# Substitutions in a minibinder against an EVE domain

The target, an EVE domain from Pseudomonadota: MTRYWIAVACYEHVRIGREGGFMQVCHGKATPLKRLREGDIVAYYSPTERLGEKSPCQSFTSIGRVAGGEPYQVHMFDEFYPYRRDVVWFDAQVARLDHCWPD

The starting binder: QIRVLEVEFPEDDEEDDGLFPVPLRNISLSSALASLASGSSISLRFQLNGKPPILKIGKKQFKKLQRKVKRVKKKNPNAYFQ

A model of the two together, with the target as the first chain:
């Protein structure tokens, strides 16, 4: 049975993960990523374009299948050493949510 | 065959780490397209080998998602969405 998850990250970091074939959540924590198993489907929701609240996005920005392996730590920049998990990201259209429902 | 999976979040409030399990309800393609055409929901369409599924979320469930995201930020004030 396929399990499904929604993960949260800003769109800027989703783009990085798509280029590199991986995901990060919750400031690079390992514990959430350990809940995933190979074959799980993850969809990213991005509340913002970049870190901070000044650039709203409110969109589903990627969807993919969790690959094999365990979470691993990398150096990304400065003092940021997030945990990652590899994902095979699908071709998908970004779905904006902030203007789609009638009142 | 196209599968449409509708998001329905559980009433569980203990998740605050930015990764939410999604119990999904399988619905017919015709029902999903009618919902989308009426503006009742929106979808993320993606390509898988041969059978692209559609992930659908309604307005009520999206408001729930927004509340979950606010809770994660409140409980993790030094963790930005990264």
């Amino acid at each position: 049975m396929t399990r499904y998850w929604i993960a949260v990250a800003c769109y800027e970091h989703v783009r990085i993960g798509r280029e590199g074939g991986f995901m990060q959540v919750c400031h690079g924590k390992a514990t959430p990523l350990k809940r995933l198993r190979e074959g799980d489907i993850v969809a990213y929701y991005s509340p913002t374009e970049r870190l901070g609240e000044k650039s709203p996005c409110q969109s589903f920005t990627s969807i993919g299948r969790v690959a094999g392996g365990e979470p691993y730590q990398v150096h990304m920049f400065d003092e940021f050493y997030p945990y990652r998990r590899d994902v095979v990201w699908f071709d998908a259209q970004v779905a904006r949510l902030d203007h789609c429902w009638p009142d | 065959q196209i599968r449409v999976l509708e998001v329905e979040f559980p009433e569980d409030d203990e998740e605050d780490d930015g990764l939410f399990p999604v119990p999904l309800r399988n619905i017919s393609l015709s029902s999903a397209l009618a919902s989308l055409a009426s503006g009742s929901s929106i979808s993320l369409r993606f390509q898988l080998n041969g059978k692209p599924p559609i992930l659908k979320i309604g307005k009520k469930q999206f408001k729930k998602l927004q509340r979950k995201v606010k809770r994660v930020k409140k409980k993790n004030p030094n963790a930005y969405f990264q």

Every structure and effect reported here rests on computed predictions of the interface rather than on measurement.

## P21→A + N78→V

In the starting binder, the first template, strand residue P21 rested against target W5, and loop residue N78 grazed target H27. Introducing alanine and valine was predicted to leave binding about the same. Both made the same contacts as their predecessors, suggesting that neither the proline ring nor the amide was essential. Neither substitution was carried forward.

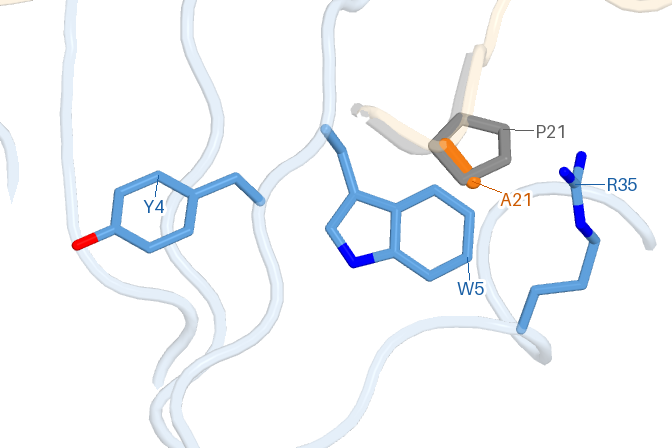
P21→A near target Y4, W5 and R35, with the old side chain gray, the new one orange and target residues blue. Each close-up shows one of several predicted models, with close polar atoms joined by dashes; some don't hold up in repeat predictions, and the text doesn't count them.

## S40→V + I57→Y

Binder loop residue S40 brushed target W101, while strand residue I57 lay against target F60. It would seem that this pair left predicted affinity far lower. No reliable pose emerged, and the template stood. Tyrosine may have been too bulky or polar beside target F60, though the valine could also have been responsible.

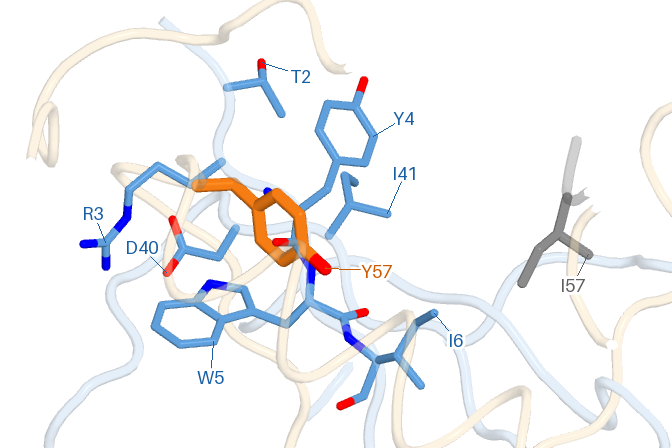
I57→Y, laid onto the template's pose, with target Y4, W5, I6 and I41.

## D17→Q + G39→K + I57→F + K59→Y

Binder D17 touched target P32 and formed a salt bridge with target R35. Binder I57 met target F60, while K59 and, faintly, G39 met target W101. As for this variant, it was modelled to bind far more loosely and was dropped. Glutamine cannot form that salt bridge, but without a trustworthy pose the cause remained open.

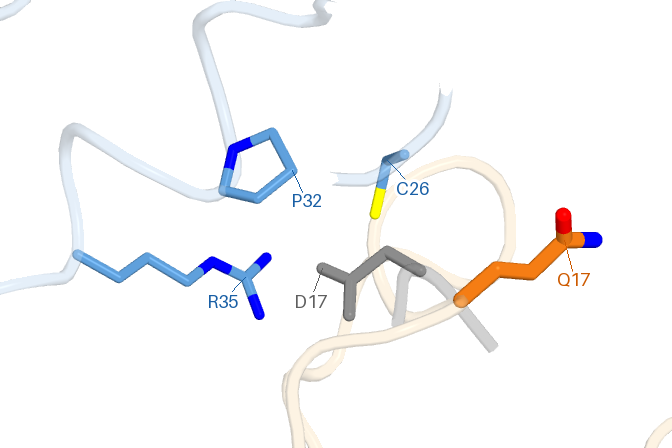
D17→Q near target C26, P32 and R35.

## V22→E + L44→V

Binder V22 hydrogen-bonded to the backbone of target Y4 and nestled against target Y4, W5 and I6; binder L44 covered target F60 and I63. Introducing the pair sharply lowered predicted binding, leaving no dependable pose, and it was discarded. Burying a charge among nonpolar groups is costly, and shortening leucine could have left a gap.

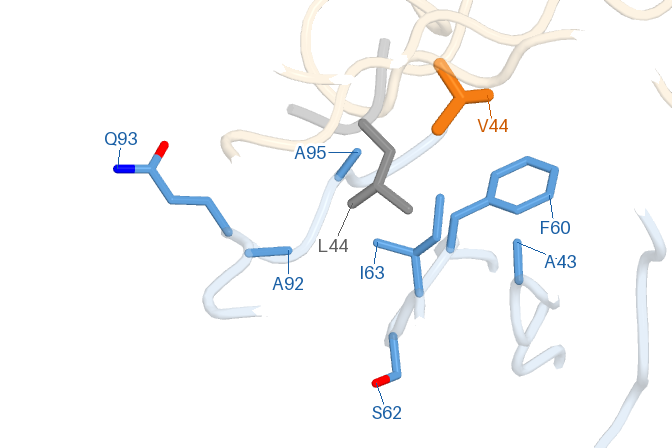
L44→V among target F60, S62, I63 and A92.

## E15→Y + L48→F

In the binder's loops, E15 formed a salt bridge with target R35, and L48 touched target F90. These aromatic replacements appeared to leave computed affinity about where it was, and the template stayed. Y15 leaned on target R35 and F48 on target F90, while binder L44 lost target I63 and binder F46 lost target F90. The salt bridge therefore looked dispensable.

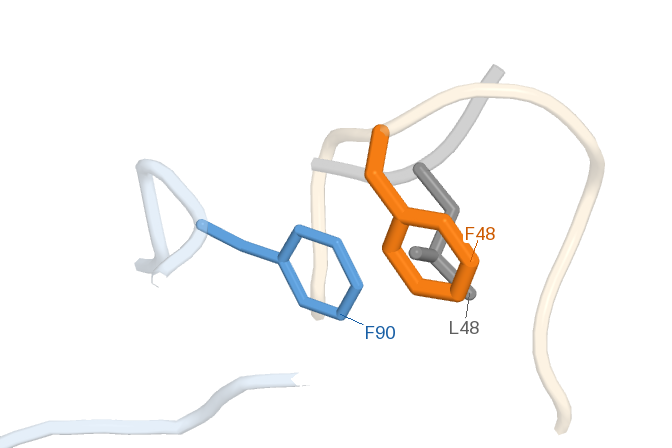
L48→F beside target F90.

## D17→E + P21→N + I57→P + K59→R

Binder D17 paired with target R35, and binder P21, I57 and K59 touched target W5, F60 and W101, respectively. For this variant, the prediction was much looser binding, with no settled pose, so it was not kept. Proline removes a backbone hydrogen-bond donor and may have disrupted the strand at 57.

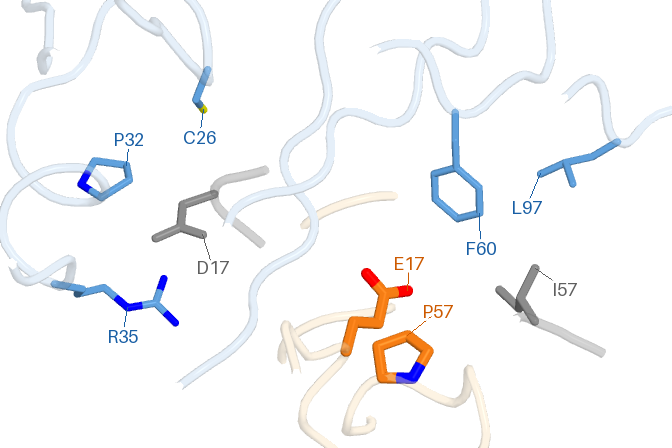
D17→E and I57→P, laid onto the template's pose, with target P32, R35, F60 and L97.

## L65→K + Y80→R

Binder helix residue L65 sat against target Y45, and loop residue Y80 against target L51. Introducing positive charges at both sites greatly reduced expected binding. The variant could not be placed reliably and was set aside. Both contacts probably relied on nonpolar surface, which charged side chains replace poorly.

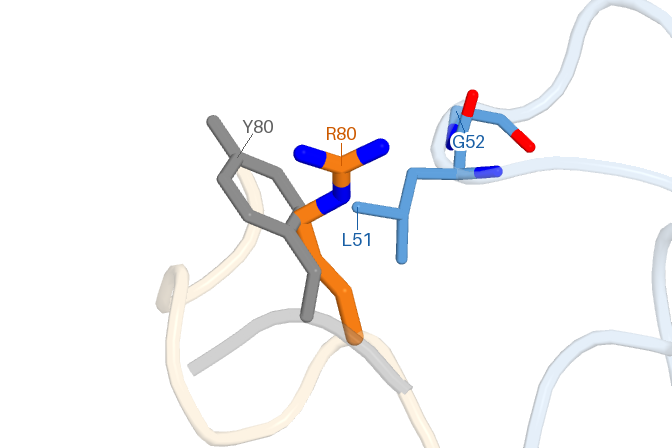
Y80→R, laid onto the template's pose, near target L51 and G52.

## R3→V + K59→I + V69→M + F81→M

Binder R3 grazed target Y4, K59 met target W101, and V69 touched target V8 and Y45. Binder F81 covered target V8 and A9 and bonded to the backbone of target C10. It would seem that these substitutions left modelled affinity far lower, and none was retained. No clear pose remained; flexible methionines may have fitted poorly around target V8.

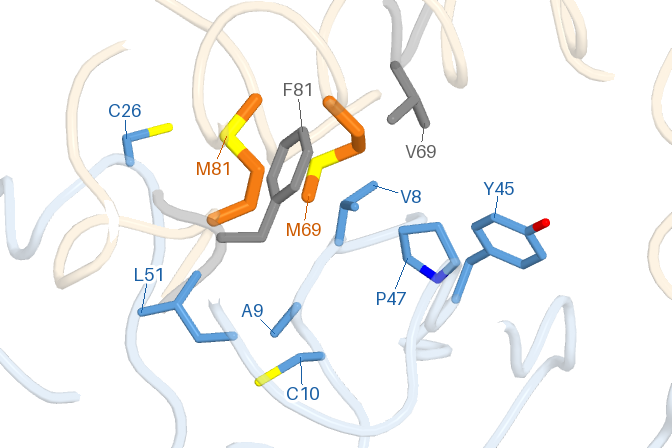
F81→M and V69→M around target V8, A9, C10 and Y45.

## S38→K + K59→P + F62→L + N78→G

Binder S38 had no steady partner, and N78 skimmed target H27. Helix residues K59 and F62 touched target W101, with F62 also on target Y45. Here the binder was predicted to bind more loosely, so the template held. L62 only grazed target Y45, and the other new residues made no lasting contact. Binder I42 gained target F60 and binder L65 gained target I6, apparently too little to offset a lost ring or a proline in a helix.

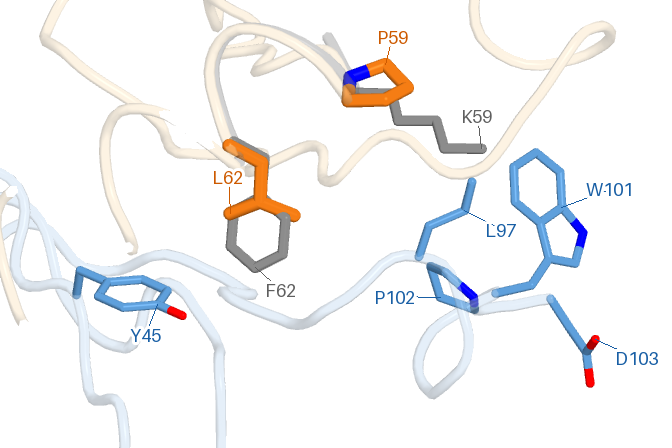
F62→L and K59→P near target Y45, L97 and W101.

## I42→S + F62→Q

Binder I42 and F62 both lay against target W101, and F62 also reached target Y45. Introducing these polar residues cut predicted binding severely, and the variant, lacking a credible pose, was dropped. Serine and glutamine probably shielded the target's aromatic rings from water less well.

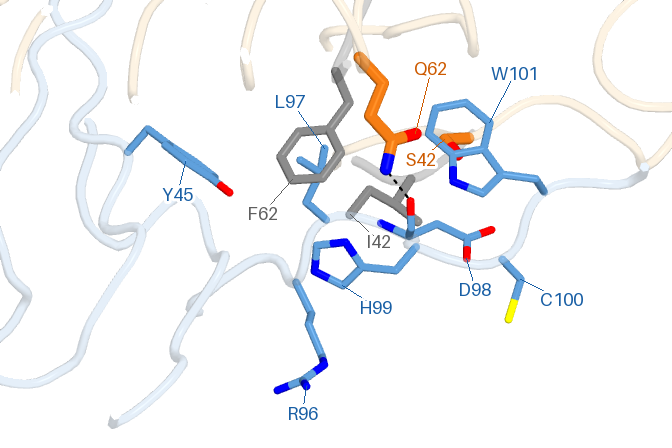
F62→Q and I42→S near target Y45, L97 and W101.

## K59→F + L65→I

From one binder helix, K59 touched target W101 and L65 touched target Y45. This pair seemed to leave computed affinity far lower and was not adopted. There was no firm pose to explain why. Isoleucine branches closer to the backbone than leucine, which may have hurt the helix or its fit, though F59 could also have contributed.

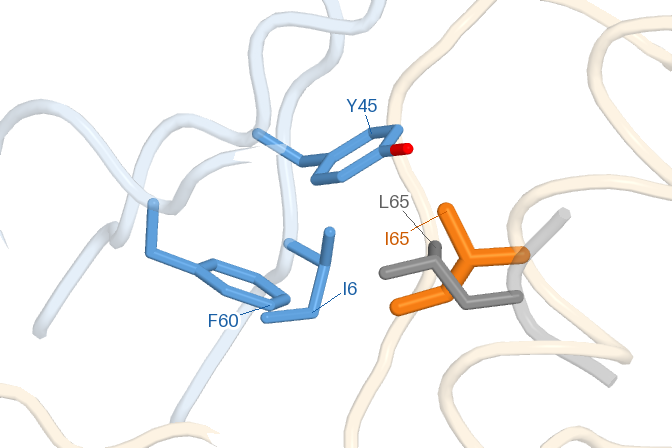
L65→I near target I6, Y45 and F60.

## L44→M + Q47→R

Binder strand residue L44 contacted target F60 and I63, and loop residue Q47 shared a backbone hydrogen bond with target D91. As for this pair, it was predicted to tighten binding, and the variant became the template.

M44 kept leucine's partners and added target T61, S62 and A92, whereas R47 lost the hydrogen bond and only brushed target F90 and D91. Binder L33 gained target D98, I42 gained target S59 and F60, and Q82 lost target F80. Methionine's longer, unbranched chain plausibly filled the site better, although it was not tested alone.

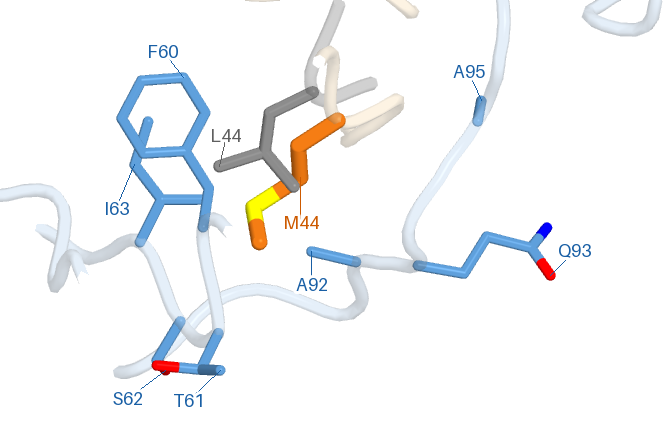
L44→M among target F60, T61, S62, I63 and A92.

## E15→G + R47→Y + I57→L + L65→I

In the new template, E15 paired with target R35, R47 skimmed target F90 and D91, I57 met target F60, and L65 met target Y45. Introducing these substitutions lowered modelled binding steeply, with no convincing pose, and none was kept. Every variant altering 57 or 65 had fared badly, hinting that shape mattered there as well as hydrophobicity.

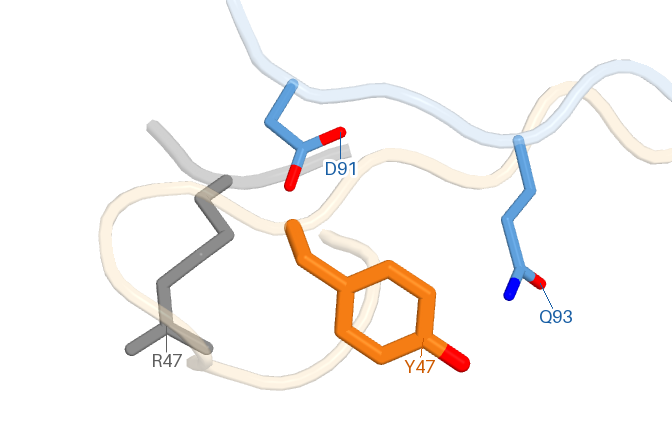
R47→Y near target D91 and Q93.

## E15→R + D16→N + F20→W + S43→A

Binder E15 formed its salt bridge with target R35, while D16 had no stable contact. On the binder's strands, F20 bonded to the backbone of target I6 and covered target I6 and V8; S43 hydrogen-bonded to target A95 and touched target L97. It would seem that this set left predicted affinity far higher, and it became the template.

R15 and N16 had no steady partners, W20 kept phenylalanine's contacts, and A43 lost only the side-chain hydrogen bond. Binder V22 gained packing against target Y4, Q82 regained target F80, and N76 lost target C26. These contacts did not explain so large a gain. The broader indole may have covered the target strand better, but no substitution was isolated.

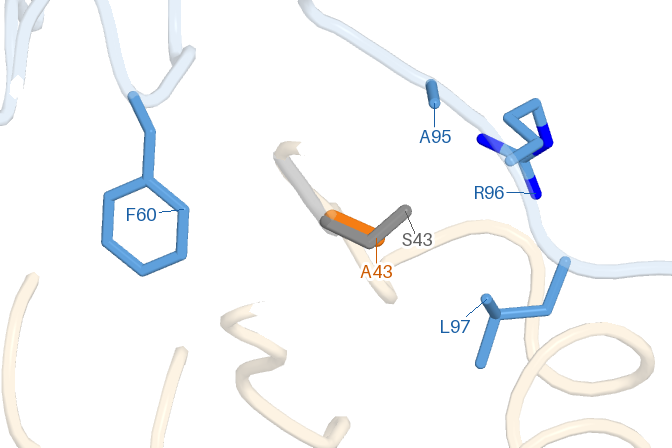
S43→A near target F60, A95, R96 and L97.

## I2→R + F46→A

Binder loop residue I2 touched target W101, and strand residue F46 lay among target I63, F90 and A92. For this variant, modelled binding was far looser, and the template remained. R2 made no steady contact, and A46 reached only target A92. The pose shifted, taking binder L33 and L36 off target L97 and bringing binder I42 onto it. Removing hydrophobic anchors probably let the binder slide.

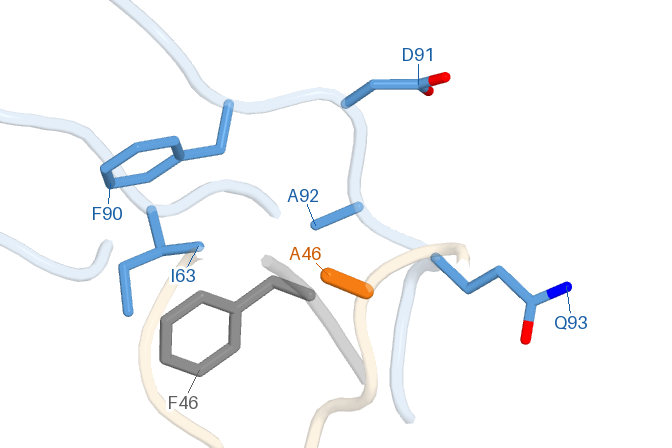
F46→A near target I63, F90 and A92.

## V22→I + M44→L + I54→L + K56→F

Binder V22 lay along target Y4 to I6, and M44 filled the site by target F60 and I63. Binder I54 and K56 touched target L97, with I54 also on target W101. Introducing this set greatly lowered expected binding; it gave no reliable pose and was discarded. Leucine at 44 had supported a pose in the starting binder, so that reversion alone seemed an unlikely explanation.

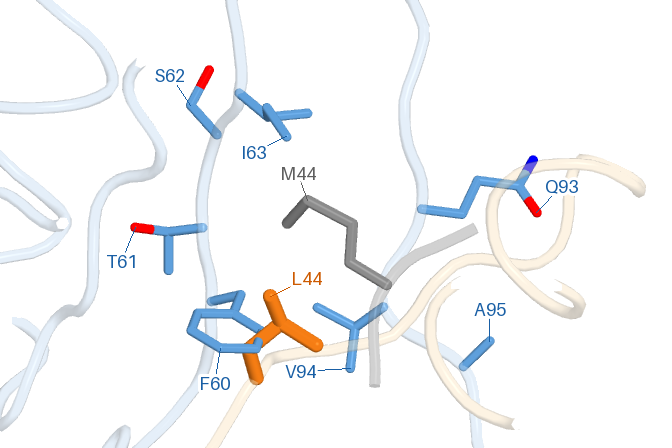
M44→L, laid onto the template's pose, with target F60, T61, S62 and I63.

## R15→K + W20→F + L24→F + L33→E

Binder R15 had no regular partner, W20 covered target I6 and V8, L24 met target Y4, and helix residue L33 touched target L97 and D98. These substitutions appeared to leave computed affinity far lower and were not kept. K15 stayed free and F24 retained target Y4, but F20 lost its packing against target I6, and E33 disengaged. Binder V22 and I42 also lost contacts. Repulsion between E33 and target D98, or the smaller ring at 20, could have contributed.

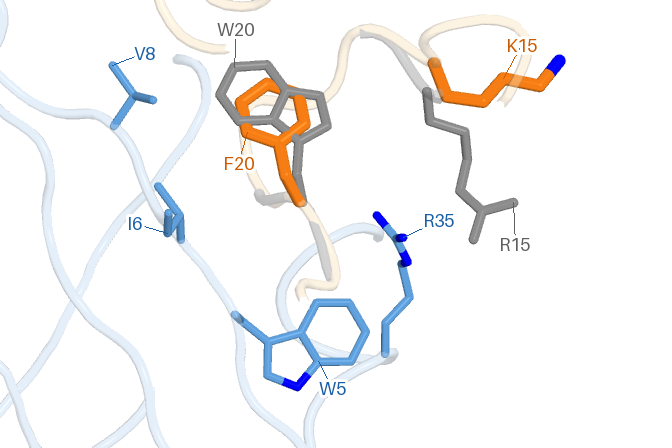
W20→F and R15→K near target W5, I6, V8 and R35.

## F9→V + R15→G + L36→H + I42→V

Binder F9 touched target I6, R15 was unengaged, L36 met target L97, and I42 contacted target Y45, S59 and F60. As for this combination, it was predicted to bind more loosely, so the template stood. V9 lost its contact and V42 lost target Y45, while G15 grazed target R35 and H36 touched target L97 and D98. The shorter side chains at 9 and 42 probably gave up useful packing.

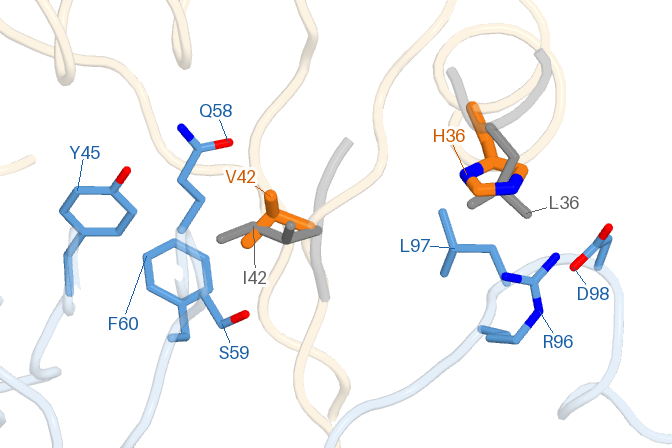
I42→V and L36→H near target Y45, S59, F60, L97 and D98.

## R45→P + I54→L

Binder R45 shared a backbone hydrogen bond with target Q93 and leaned on target W101; binder I54 touched target L97 and W101. Introducing this pair sharply reduced predicted binding, leaving no dependable pose, and it was dropped. Proline may have broken the strand pairing, although I54→L had also appeared in an earlier variant that fared badly.

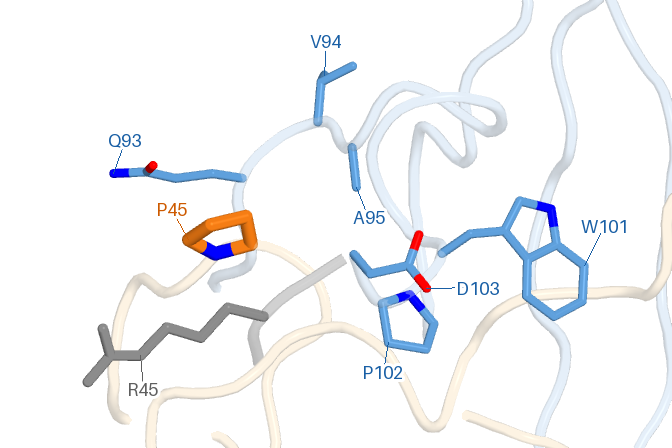
R45→P near target Q93, V94, A95 and W101.

## E15→R + D16→N + F20→W + S43→A + L44→M + Q47→R

The best design overall carried these substitutions. It was predicted to bind far more tightly than the starting binder, through a confidently modelled interface.

Its sequence: QIRVLEVEFPEDDERNDGLWPVPLRNISLSSALASLASGSSIAMRFRLNGKPPILKIGKKQFKKLQRKVKRVKKKNPNAYFQ

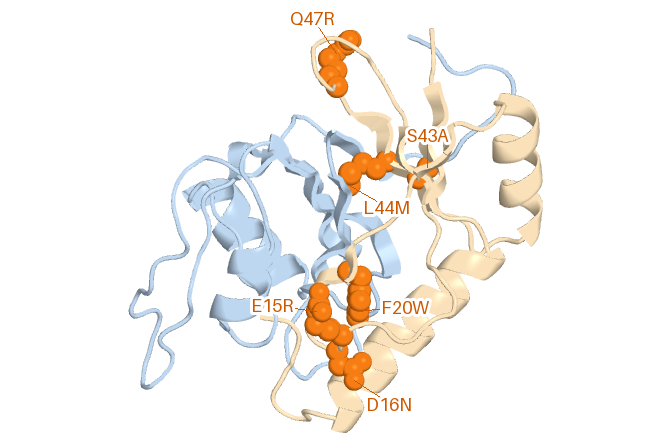
The whole final complex, with the target pale blue, the binder pale orange and side chains that differ from the start as orange spheres.

## What this target wants from a binder

The predictions favored backbone pairing surrounded by hydrophobic packing. Binder G18, W20 and V22 paired with target V8, I6 and Y4, and binder A43 and R45 with target A95 and Q93. Binder F81 added a backbone bond to target C10 and a ring over target V8 and A9.

The favored design had a large aromatic at binder position 20, a small residue at 43, a long, flexible nonpolar chain at 44 and an aromatic at 46. Aliphatic side chains at 33, 36 and 54 covered target L97, while binder I42, I57, F62 and L65 covered the patch around target Y45 and F60. Because substitutions always came in groups, these individual preferences remained inferences.

The predictions disfavored variants that put charged or polar groups at nonpolar contacts, shrank hydrophobic anchors or added proline to strands and helices. Even exchanges of leucine and isoleucine at 54, 57 and 65 accompanied large predicted losses, whereas the salt bridge from binder position 15 to target R35 was not needed.